# Reshaping a minibinder against phosphopantetheine adenylyltransferase

The target is phosphopantetheine adenylyltransferase from Fusobacteriaceae: MKKAIYSGSFDPITKGHVDIIRRAAKISDKLVVAVLNNINKKYMFTLDERVDMVKESFKGCANIEVRSFDGLLVNFMKDNDIDLIFRGIRAVSDYEYELAMAYANYEISNEEVETVFLPARKEFMYLSSSVVRDIAINGGNLKFYLENYVEKKVIDKVSRIEQ

The starting design is a 93-residue minibinder: GELKISESDEEIKAEIKKVAKEFLEKNGLTNVAELEILLKLLTNLVFKEFKKADGELTLEKVIKVLIQSIFSGDREDAEDFFDDGSYKELAQQ

One side of the site is helical, with the target's Y97, M101, A104 and I108 offering nonpolar surface between the acidic D94 and E107. The other is more polar, built around target S9, N38, K41 and R133. The binder reaches the first mainly with helices 1 to 4, and the second with the stretch from helix 4 into helix 5.

Every structure and binding effect described here is a computational prediction, not a measurement. Each candidate is made from the best design so far, its parent.

## S69A and E89M

Against the parent, this pair loses in predicted binding. Binder S69 gives up its hydrogen bond to target N38, and binder E89 its salt bridge to target K42. Neither replacement can make those polar links, and the candidate cannot be placed reliably on the target.

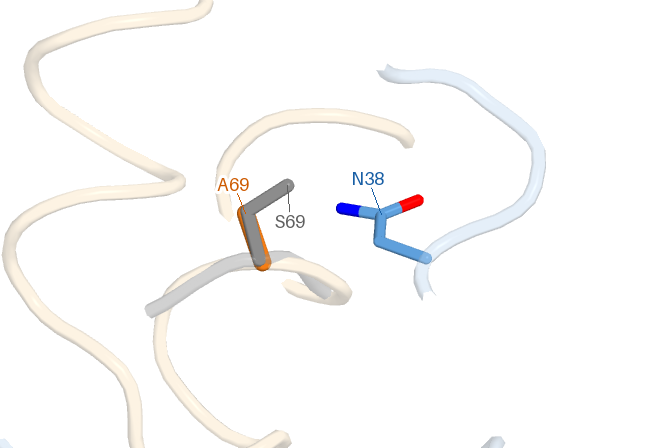
S69A beside target N38, with the old side chain gray, the new one orange and the target blue. Throughout, dashed lines are the polar contacts of just the one model drawn; the text goes by what most predictions agree on, which may be fewer bonds.

## N31V, L35H and K48R

In this variant, the binder's predicted hold is stronger. None of the old side chains engages the target consistently. Now V31 rests against target I108, H35 lies against and hydrogen-bonds to target Y103 and E107, and R48 forms salt bridges with target D94 and E96.

The binder also shifts, and its S69 trades target N38 for Y97. Each new residue suits its surroundings, but the credit cannot be divided. All three are carried forward.

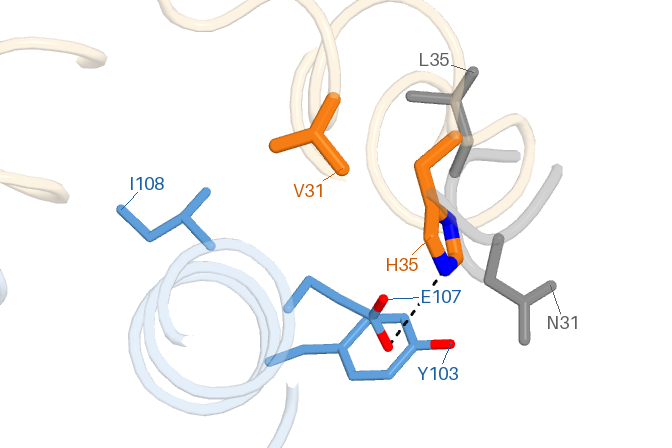
L35H and N31V with target Y103, E107 and I108.

## L45I and S69L

These changes leave a binder predicted to be weaker. On helix 3, I45 keeps target Y97 but loses E96. On helix 4, L69 gives up hydrogen bonding to target Y97 and leans on N38 instead. The missing hydroxyl is a plausible cost, though L45I may contribute.

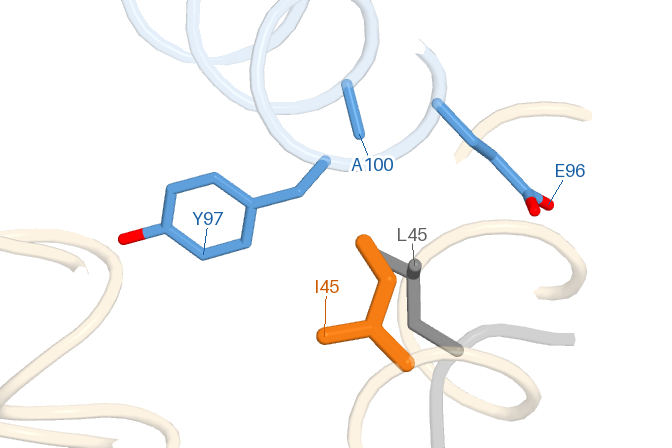
L45I with target E96, Y97 and A100.

## V32L and S72Q

Compared with the parent, the variant has the advantage in computed binding. Binder V32 only grazes target I108, whereas the longer leucine spreads across A104, E107 and I108. Binder Q72 keeps serine's contact with target L36 and extends an amide to hydrogen-bond with N38. Extra reach may help at either position, even though binder H35 loses its hydrogen bonds. This becomes the parent.

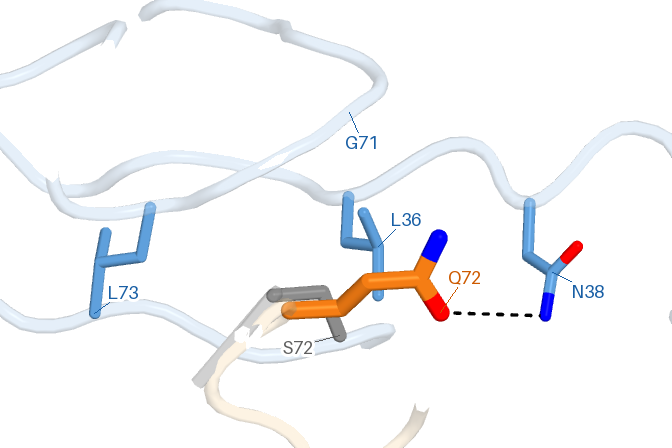
S72Q with target L36, N38, G71 and L73.

## I37E and F71Y

Here the modelled hold on the target is weaker. Binder I37 lies against target Y103, while glutamate there finds no lasting partner. Binder Y71 retains target L72 and the backbone hydrogen bond to L73, but loses A104 and I108. Both changes add polarity at nonpolar contacts, so either could be responsible.

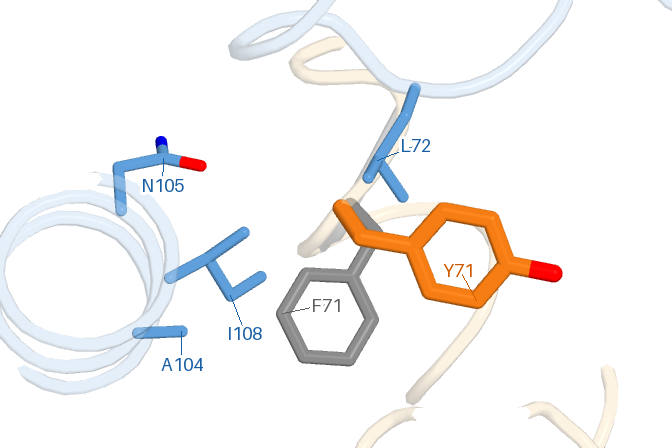
F71Y with target L72, A104, N105 and I108.

## A78I

A78I yields a far weaker binder in the prediction. This helix 5 alanine just brushes target Y97, and isoleucine makes fuller contact. However, binder S69 and I70 lose their hydrogen bonds to that tyrosine, and binder Q72 loses its bond to target N38. The added bulk probably disturbs the fit around Y97.

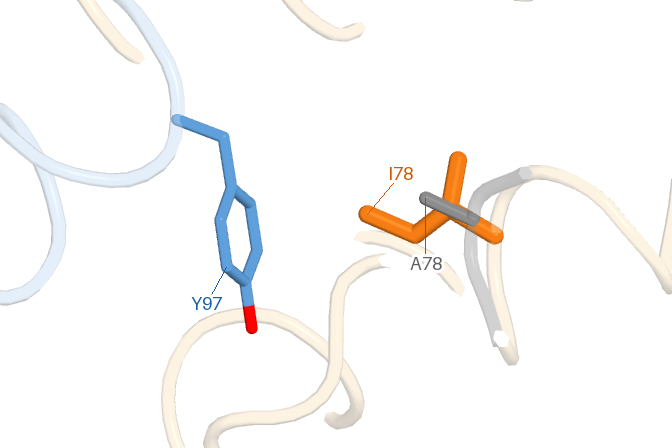
A78I beside target Y97.

## L66V

Between L66V and the parent, predicted binding heavily favors the parent. Both side chains touch target Y97 from helix 4, so the local contact does not explain the drop. Elsewhere some contacts form, while binder L32, L38 and L41 lose target A104, A100 and L99, respectively. The shorter, beta-branched valine may alter how the helices sit.

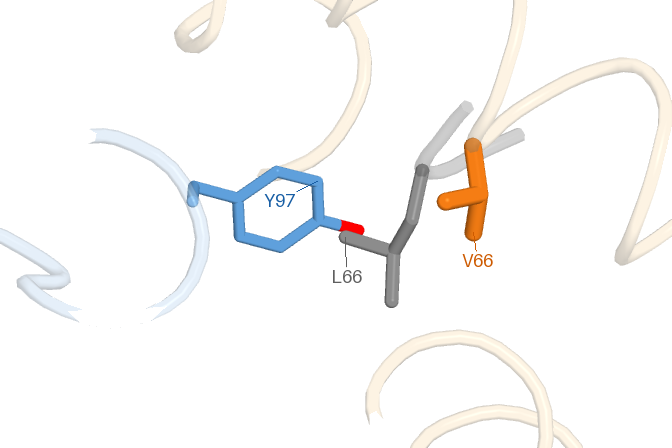
L66V beside target Y97.

## L38K and D84L

With this pair, the expected grip is much weaker, and no dependable binding arrangement emerges. In the parent, binder L38 covers target A100, while binder D84, in a loop, has no persistent contact. A charge forced against nonpolar surface is the likelier problem, although the pair does not isolate it.

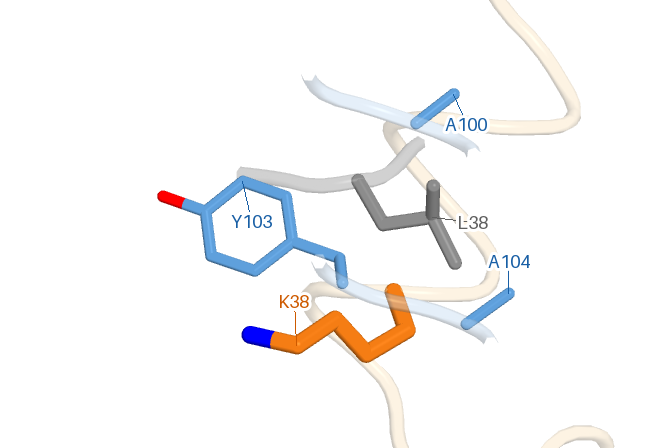
L38K with target A100, Y103 and A104.

## E79K

E79K makes for a weaker predicted binder. The helix 5 glutamate forms a salt bridge with target R90 while lying near the like-charged D94. Lysine engages neither steadily, which suggests the bridge is worth more than relief from that repulsion.

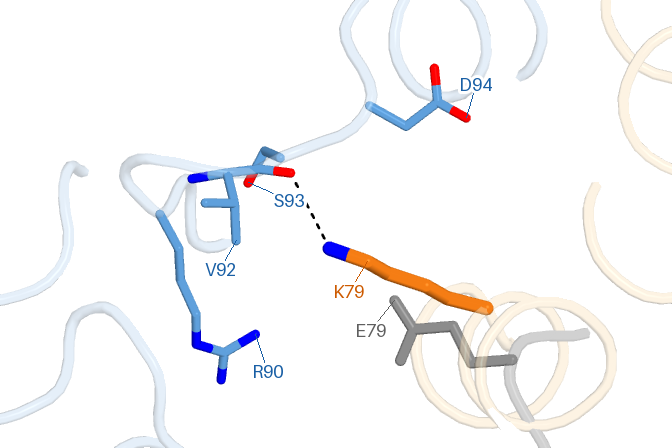
E79K with target R90, V92, S93 and D94.

## F71L

Set against the parent, F71L comes out ahead in modelled binding. Leucine keeps target L72 and the backbone bond to L73, but no longer reaches A104 or I108. Meanwhile binder L38 gains target A104, binder I70 gains A100, and binder R48 regains its bridge to D94. A smaller nonpolar side chain may let the neighbors settle closer. L71 is carried forward.

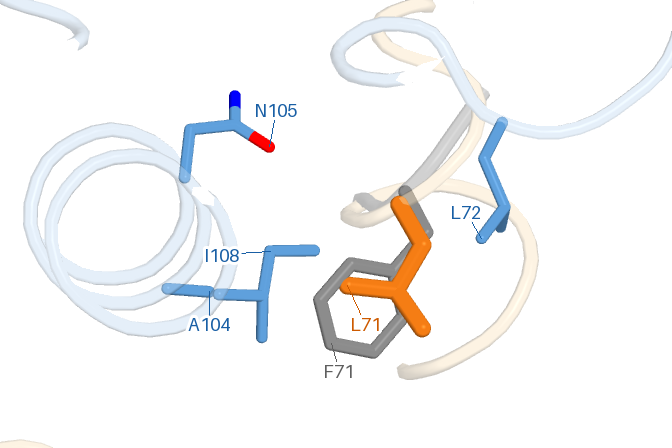
F71L with target L72, A104, N105 and I108.

## L71S and Q72S

In the double-serine variant, the computed hold is far weaker. Binder S71 preserves the backbone bond to target L73 but loses contact with target L72. Binder S72 still meets target L36, without the hydrogen bond to N38. Backbone pairing apparently needs side-chain support here.

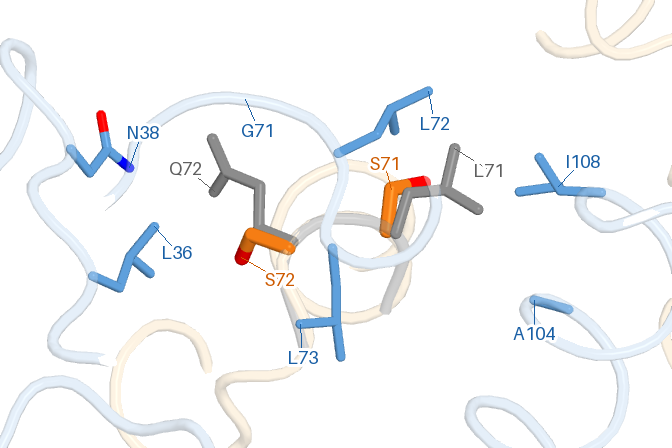
L71S and Q72S with target L36, N38, L72 and L73.

## D74S and A78I

Together these leave a binder expected to be much weaker. The binder's loop residue D74 nestles against target G8, S9 and L36, hydrogen-bonding to both the side chain and backbone of S9. Serine retains only the side-chain bond and the L36 contact. Binder I78 again presses on target Y97, and since that change is so costly alone, the effect of D74S remains uncertain.

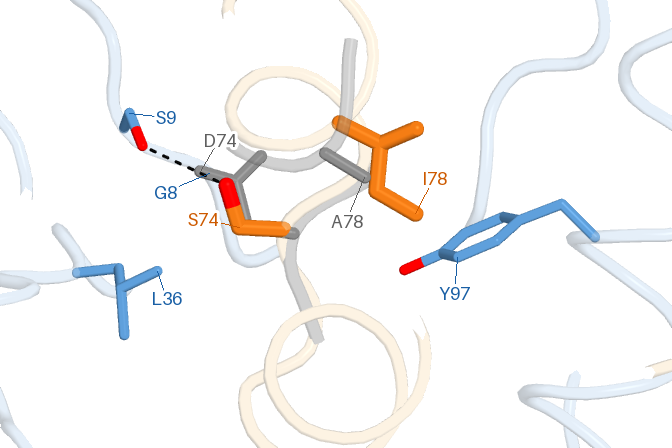
D74S and A78I with target G8, S9, L36 and Y97.

## L71F and R75Y

In predicted binding, the parent has a large advantage over this pair. Binder F71 recovers target A104 and I108. Binder Y75 lies against target Y97 and M101 but lacks arginine's salt bridge to E98. The binder shifts, and its I70 and G73 lose backbone hydrogen bonds to target Y97 and R87. Undoing F71L probably explains part of the loss, and the tyrosine may add to it.

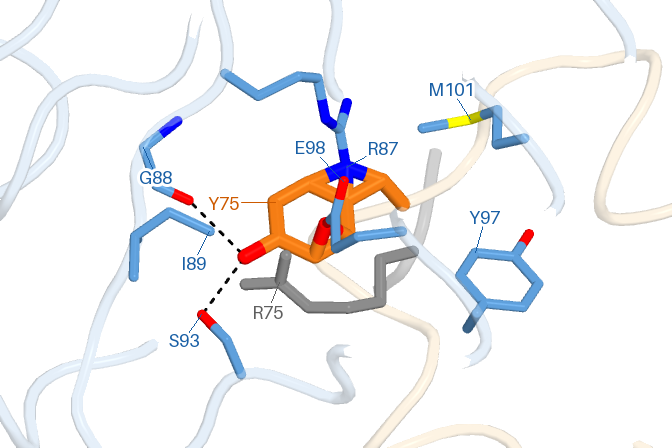
R75Y with target R87, S93, Y97, E98 and M101.

## A53I, E56K and S86Q

This variant's modelled grip is weaker. Binder positions 53 and 56 have no stable target contact before or after, while Q86, on helix 6, gains a hydrogen bond to the backbone of target K42. Binder L66 loses target Y97 and binder Y87 loses target K41, but the contacts do not reveal which change is responsible.

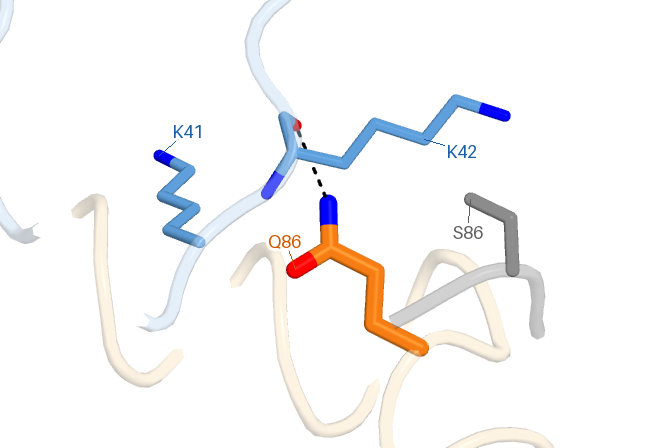
S86Q with target K41 and K42.

## E76D and S86Q

These changes leave a binder predicted to be about equally good. Binder E76 skims target H17, K41 and S129, and aspartate adds only glancing contact with S9 and F10. Binder Q86 just grazes target K41 and K42. Such marginal contacts seem to offer little, and the parent stays.

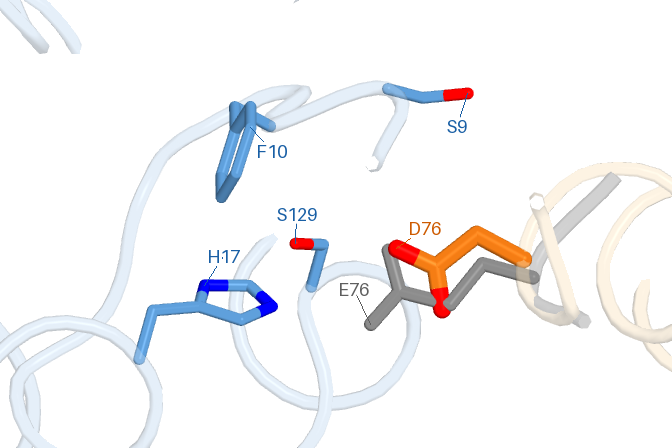
E76D with target S9, F10, H17 and S129.

## L66F and R75K

This pair and the parent roughly tie in computed binding. Binder F66 meets target Y97, as leucine does. Binder K75 also stays on Y97, while its salt bridge moves from target E98 to D94. Conserving a large hydrophobe and a positive charge may be enough, though opposing effects could cancel. Neither change is kept.

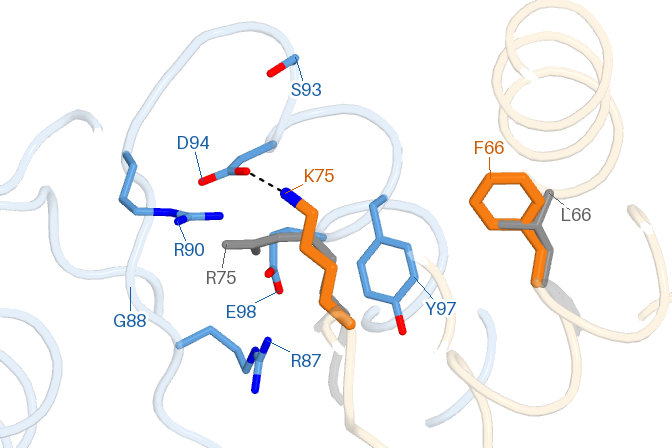
R75K and L66F with target R90, D94, Y97 and E98.

## R48N and I70R

In this candidate the predicted hold is far weaker, and the binder has no trustworthy placement. Asparagine cannot reproduce the salt bridges from binder R48 to target D94 and E96. Arginine brings a long, charged chain where binder I70 fits among target Y97, A100 and M101. Either change could undermine the interface.

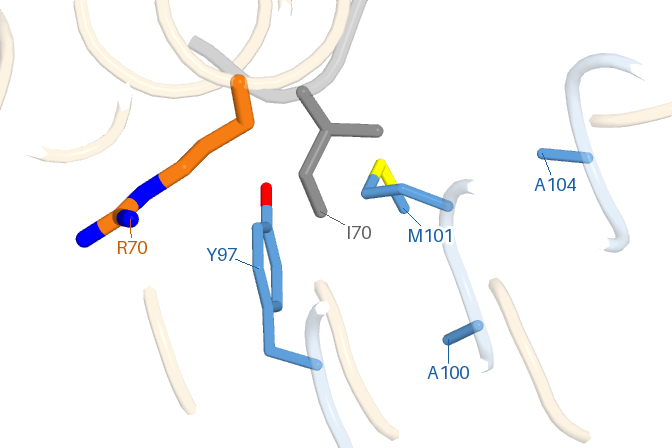
I70R with target Y97, A100, M101 and A104.

## The design with N31V, V32L, L35H, K48R, F71L and S72Q

The best design overall is the F71L candidate, which carries these six changes and is predicted to bind far better than the start, with a confidently modelled interface.

Its sequence is: GELKISESDEEIKAEIKKVAKEFLEKNGLTVLAEHEILLKLLTNLVFREFKKADGELTLEKVIKVLIQSILQGDREDAEDFFDDGSYKELAQQ

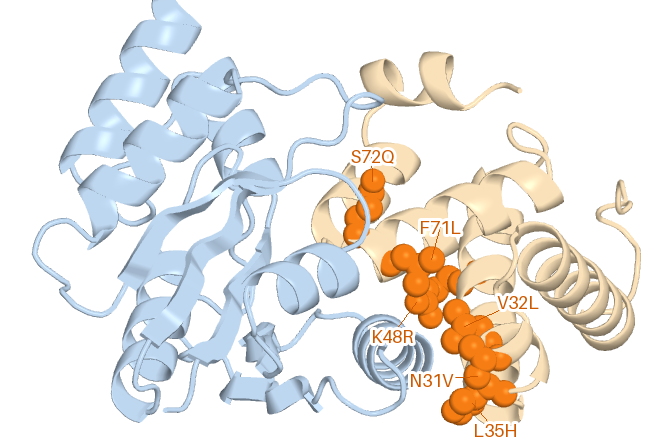
The whole final complex, with the target pale blue, the binder pale orange and side chains that differ from the start as orange spheres.

## What this target wants from a binder

The predictions favor nonpolar coverage of the target helix from Y97 to I108, supplied by binder L32, I37, L38, L41, L45, L66 and I70. Size matters, as the single changes show: leucine is preferred to valine at binder position 66, leucine to phenylalanine at 71, and alanine to isoleucine at 78.

Around that surface they favor matched polar partners. Binder R48 and R75 face the target's acidic D94, E96 and E98, and binder E79 is preferred to lysine near target R90. Binder S69, Q72 and D74 hydrogen-bond to target Y97, N38 and S9, respectively, while binder D77 and D80 pair with target K41. Apart from E79, these preferences rest on combined changes or on contacts alone.

The predictions argue against adding charge to the nonpolar face, stripping binder positions 71 and 72 down to serine, and crowding target Y97, where a fuller contact can come at the expense of the surrounding hydrogen bonds.